# Side-chain swaps in a minibinder for cyclic pyranopterin monophosphate synthase

Target, bacterial cyclic pyranopterin monophosphate synthase: MSGLTHFDAAGHAHMVDVGGKQETQRIAIARGTIRMLPATFALIRDGKAKKGDVLGVARIAAIQGAKRTADLIPLCHPLALTRVAVDFELDDALPGVHCVVQVETFGRTGVEMEALTAVQVGLLTVYDMCKAVDRGMVITDVSVREKRGGKSGDWKAEDVAG

Starting minibinder, 83 residues: DVLDALERSGIALDIDGVVFRPAEAEPLGAGDEWRLFSQTHRGRRYTILAVKLSDRRARFFVADEQDTTKLRVADQDLTPFLQ

The site centred on a target helix carrying G56, V57, R59, I60, I63, Q64 and K67. To one side lay M129 and the K50–D53 loop, and to the other L81–V84. The starting binder laid its sheet across the helix, touching the target through W34, L36, T47, L49, F61 and L71, plus the loop residues T68 and T69.

All structures and binding effects here came from computation, not experiment.

## L to T at position 36, T to K at position 69

Binder L36 rested against target D53 and G56. Binder T69 touched target L81, T82 and R83, and its backbone hydrogen-bonded to target K67. With both swapped, predicted binding was weaker than for the starting design. No reliable pose emerged, though a lysine near target K67 and R83 may have been repelled.

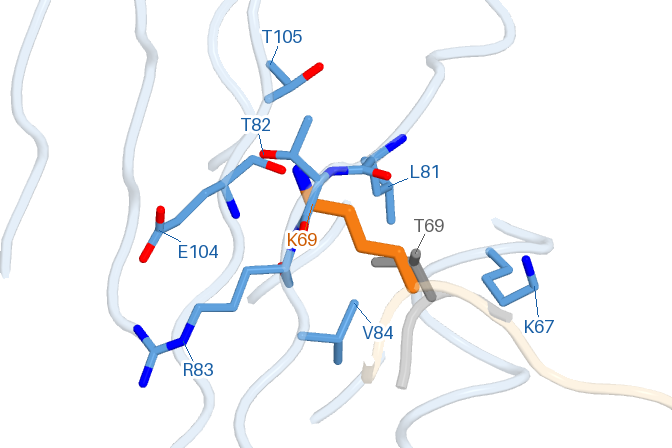
T to K at position 69, overlaid on the earlier pose near target K67 and L81–V84, with the old side chain gray, the new one orange and target residues blue. Dashes in these pictures mark polar contacts in a single prediction; the text counts only contacts that most of the models share.

## L to F at position 28, A to V at position 63

Binder L28 grazed target D53, and binder A63 grazed target I60. Predicted affinity was lower. The binder sat differently, with F28 against target K67 and V84, and V63 against target I60 and Q64. These contacts belonged to another arrangement, which apparently fitted less well.

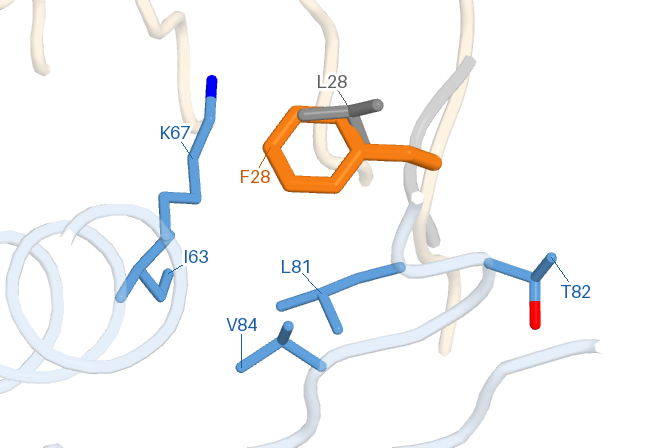
L to F at position 28 near target K67 and V84, with the old binder overlaid on the new pose.

## L to H at position 49, F to A at position 61

Binder L49 covered target V57 and I60, and binder F61 also met I60. The modelled interaction got much weaker, and the binder could not be placed reliably. Adding a polar ring while removing a nonpolar one probably undermined the hydrophobic centre.

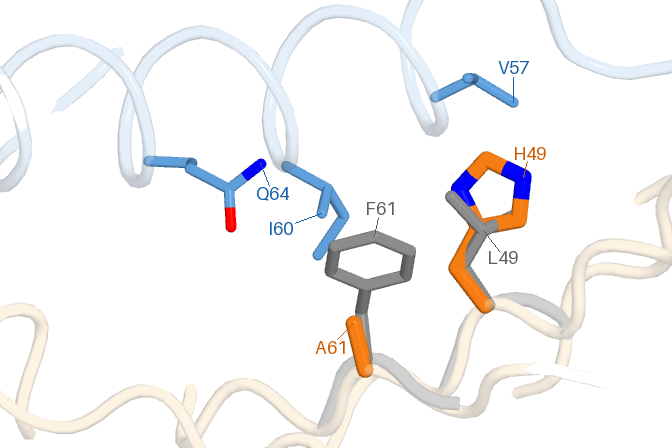
L to H at position 49 and F to A at position 61, overlaid on the earlier pose near target V57, I60 and Q64.

## L to E at position 49, A to D at position 63

Binder L49 lay against target V57 and I60, while binder A63 just reached I60. Predicted binding was far weaker, with no dependable pose. Burying carboxylates against nonpolar side chains strips away their water without supplying a partner, a likely cost here.

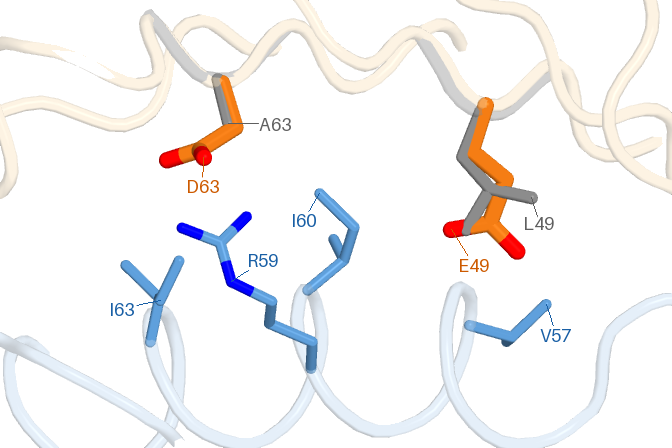
L to E at position 49 and A to D at position 63, overlaid on the earlier pose near target V57, R59, I60 and I63.

## A to G at position 30, T to V at position 68

Binder A30 brushed target K51 and G52. Binder T68 touched target I63 and hydrogen-bonded to the backbone of target V84. This design had lower predicted affinity. G30 gained a backbone hydrogen bond with target K51, while V68 touched target I63 and V84 without the old bond. Valine lacks threonine's hydroxyl, whose loss may have outweighed the gain.

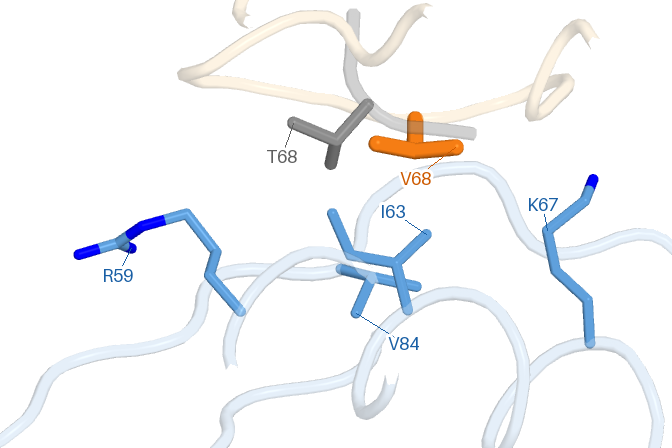
T to V at position 68, with target R59, I63, K67 and V84.

## L to F at position 28, L to A at position 71

Binder L28 had only a glancing contact with target D53, whereas binder L71 lay across target I63, Q64 and K67. The swaps made predicted binding much weaker and left the pose uncertain. Alanine probably could not span that stretch of helix, although F28 may have shared the blame.

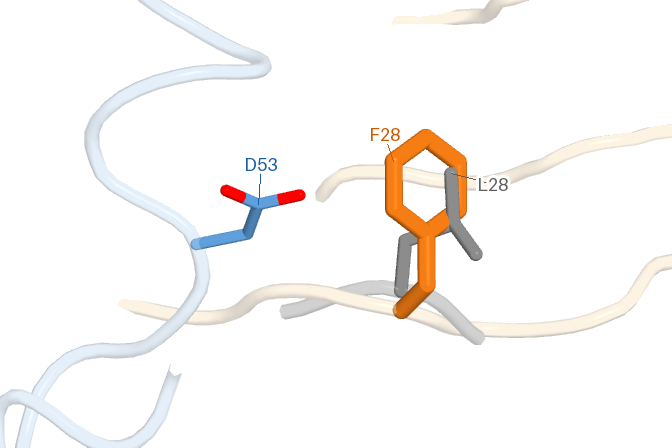
L to F at position 28, overlaid on the earlier pose near target D53.

## G to L at position 29, A to L at position 63

Binder G29 skimmed target G52 and D53, and binder A63 skimmed target I60. The modelled interaction got weaker. L29 now pressed against target D53 and L63 against target I63, so lost contacts did not explain the result. A leucine may have been a poor neighbour for the target's aspartate.

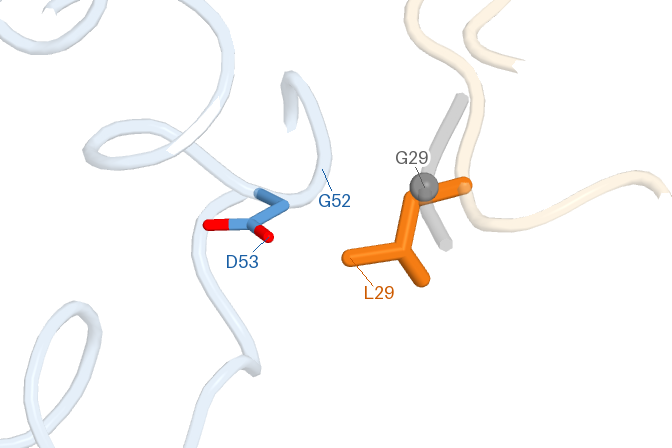
G to L at position 29, with target G52 and D53.

## A to Y at position 30, F to Y at position 61

Binder A30 sat lightly against target K51 and G52, and binder F61 covered target I60. Predicted affinity was far lower, and no trustworthy pose was found. Y30 might have crowded the target loop, or Y61 might have buried a hydroxyl against nonpolar surface.

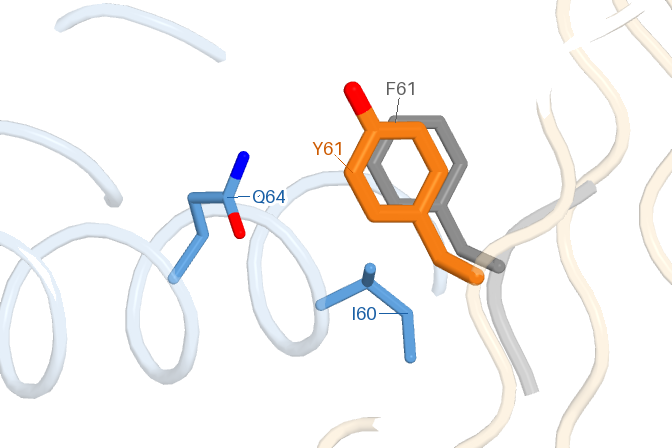
F to Y at position 61, with target I60 and Q64.

## T to Y at position 69, L to G at position 71

Binder T69 touched target L81–R83 and bonded through its backbone to K67. Binder L71 spanned target I63, Q64 and K67. Predicted binding came out weaker, leaving the starting design as the running best.

The pose shifted. Y69 touched only target T82, G71 made a backbone hydrogen bond to target K67, and binder T68 lost its bond to target V84. Together the swaps seemed to loosen this end of the interface.

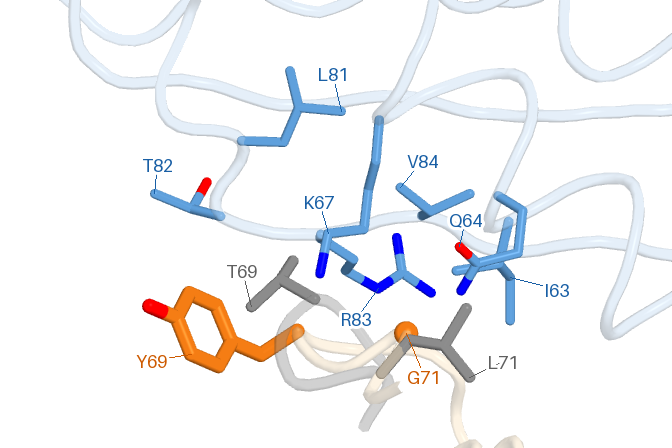
T to Y at position 69 and L to G at position 71, with target I63, Q64, K67 and L81–V84.

## A to L at position 63, V to T at position 73

Binder A63 scarcely reached target I60, and binder V73 was similarly marginal at target Q64. Predicted binding was much stronger, and this design became the running best.

L63 settled against target I63, which binder T68 stopped covering, while T73 still only grazed target Q64. Leucine plausibly filled space over the helix, and threonine may have suited the polar edge. Because L63 had also appeared in a losing design, with L29, it could not take the credit alone.

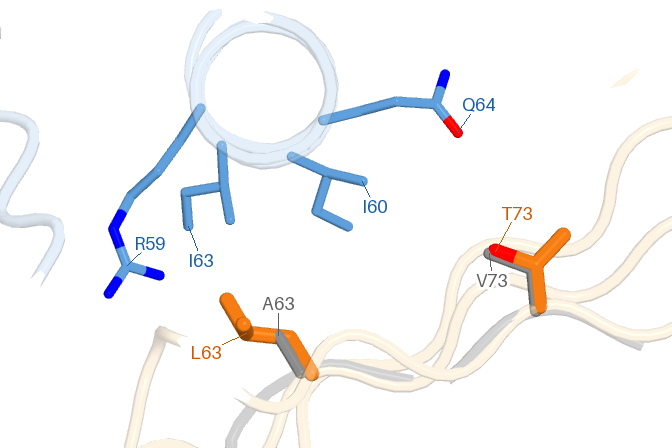
A to L at position 63 and V to T at position 73, with target R59, I60, I63 and Q64.

## L to F at position 28, E to D at position 65

In the running best, binder L28 brushed target K51 and D53, and binder E65 formed a salt bridge with target R59. The modelled interaction got far weaker. F28 kept the same light contacts, but D65 lost the bridge. Aspartate, one methylene shorter, probably lacked the reach, though F28 was never cleared of blame.

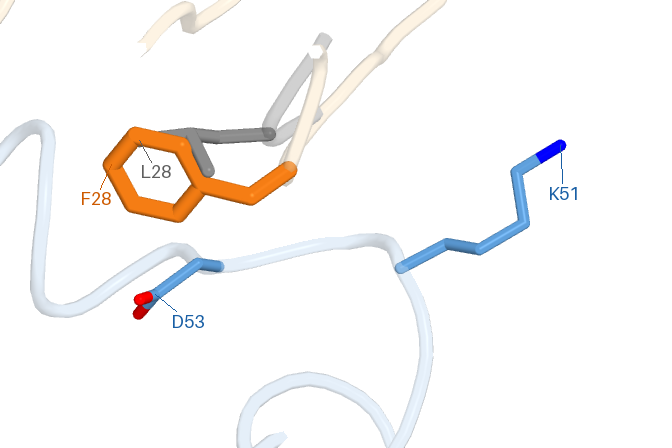
L to F at position 28, with target K51 and D53.

## L to H at position 28, L to I at position 36

Binder L28 grazed target K51 and D53, while binder L36 lay over target G56. Predicted affinity was lower than for the running best. H28 made no lasting target contact, I36 touched target G56 and V57, and binder L63 gained target I60. With packing apparently increased, the contacts offered no clear explanation.

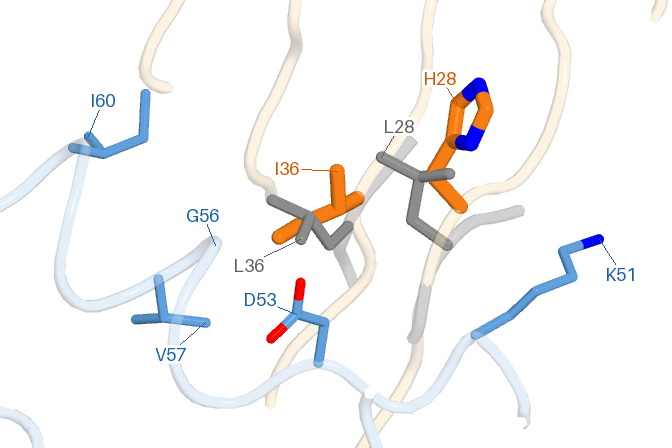
L to I at position 36 and L to H at position 28, with target K51, D53, G56 and V57.

## G to Y at position 29, W to I at position 34

Binder G29 just reached target D53, and binder W34 leaned on target V57 and M129. The pair gave weaker predicted binding. Y29 met target K51, I34 only skimmed target D53 and V57, and binder L36 came off target G56. The new contact apparently did not repay the lost packing.

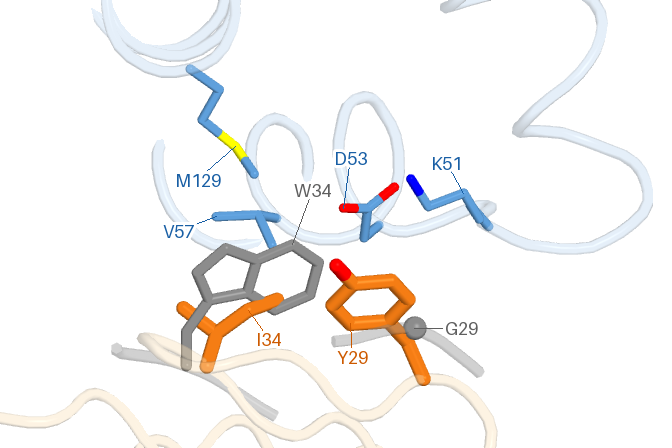
G to Y at position 29 and W to I at position 34, with target K51, D53, V57 and M129.

## F to L at position 61, L to Q at position 63

Binder F61 covered target I60, and binder L63 covered target I63. Predicted affinity was much lower, without a reliable pose. A smaller side chain beside a polar amide probably made a poor cover for the two isoleucines.

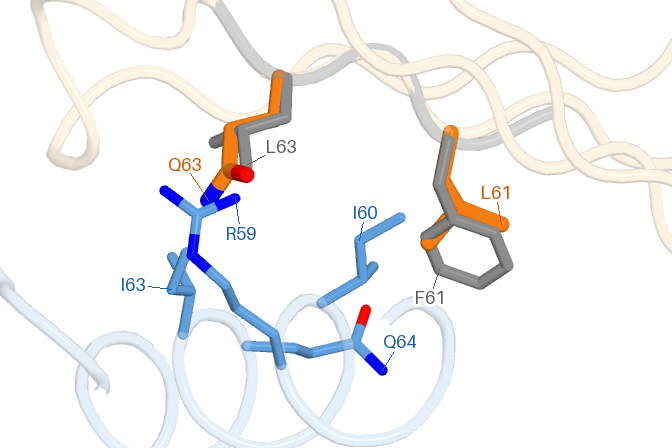
F to L at position 61 and L to Q at position 63, overlaid on the earlier pose near target I60 and I63.

## L to I at position 13, W to T at position 34

Binder L13 had no persistent target contact, while binder W34 rested on target V57 and M129. The modelled interaction got stronger, and both swaps were carried forward.

I13 made no lasting contact either, but T34 hydrogen-bonded to the backbone of target K51. Binder D32 gained a backbone bond with target K50, binder L36 met target D53, and binder L63 met target I60. A small polar residue may have let the binder's edge approach the target loop, though an indirect effect of I13 remained possible.

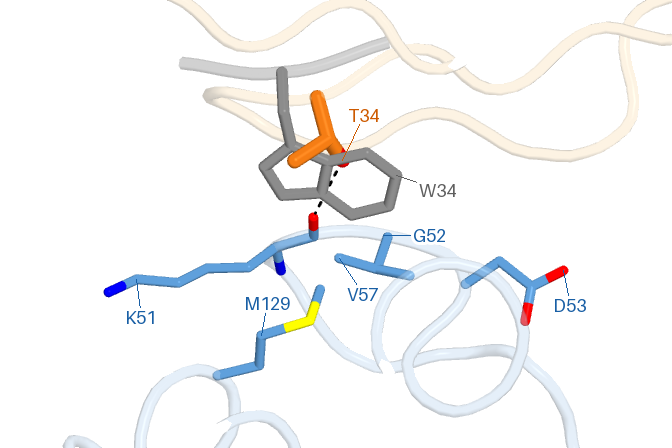
W to T at position 34, with target K51–D53, V57 and M129.

## G to E at position 29, D to E at position 32

Binder G29 brushed target D53. Binder D32 lay against target K50, their backbones hydrogen-bonded. Predicted binding was weaker than for the new running best. E29 still only brushed D53, and E32 lost steady contact with the target. Keeping the charge at position 32 did not preserve the backbone pairing, and D53 may also have repelled E29.

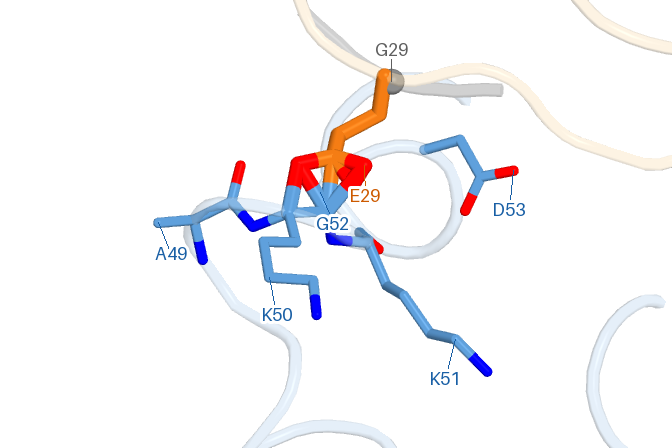
G to E at position 29, with target A49–D53.

## A to G at position 30, Q to I at position 76

Binder A30 grazed target G52, and binder Q76 had no lasting target contact. Predicted affinity was higher, making this the running best.

G30 lightly touched target G52 and D53, and I76 remained unengaged. Binder E33 and T34 gained backbone-to-backbone hydrogen bonds with target K51, and E33 also rested against it. Glycine's flexibility may have helped the chains align, but the two swaps were not separated.

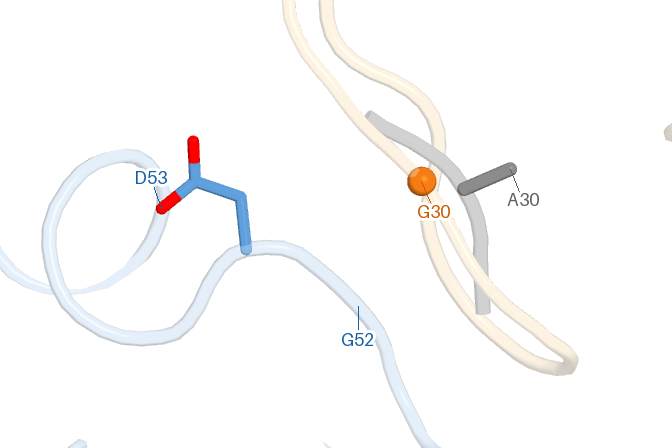
A to G at position 30, with target G52 and D53.

## The final design

That last design was the best overall, with a confidently modelled interface and far stronger predicted binding than the start. It carried L to I at position 13, A to G at 30, W to T at 34, A to L at 63, V to T at 73 and Q to I at 76.

Final sequence: DVLDALERSGIAIDIDGVVFRPAEAEPLGGGDETRLFSQTHRGRRYTILAVKLSDRRARFFVLDEQDTTKLRTADIDLTPFLQ

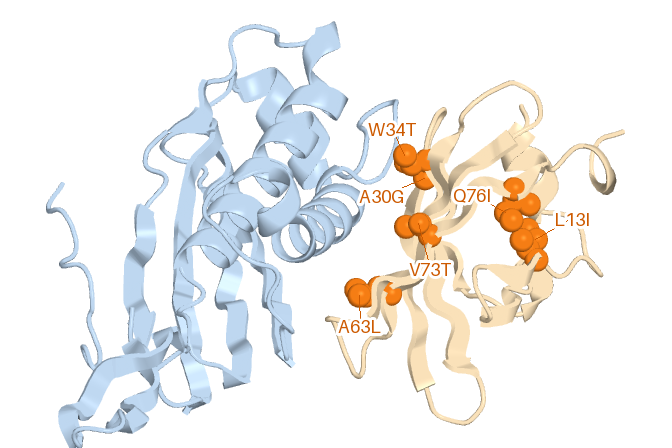
The final complex, with the target pale blue, the binder pale orange and side chains that differ from the start as orange spheres.

## What this target wanted

The predictions favored a hydrophobic centre, with binder L49, F61, L63 and L71 around target V57, I60 and I63, and binder L36 over target G56. Beside it, they favored a glutamate at binder position 65, long enough to reach target R59. Binder threonines 68 and 69 held one flank through hydrogen bonds to target V84 and K67.

On the other flank, they favored backbone pairing between binder residues 32–34 and target K50 and K51. This came with glycines at binder positions 29 and 30, aspartate at 32 and a small, hydroxyl-bearing threonine at 34.

The predictions argued against charged or polar groups in the centre, trimming binder F61 or L71, rings at position 28, and bulk at 29 or 30. Since every design changed two residues at once, these position-by-position preferences remained inferences.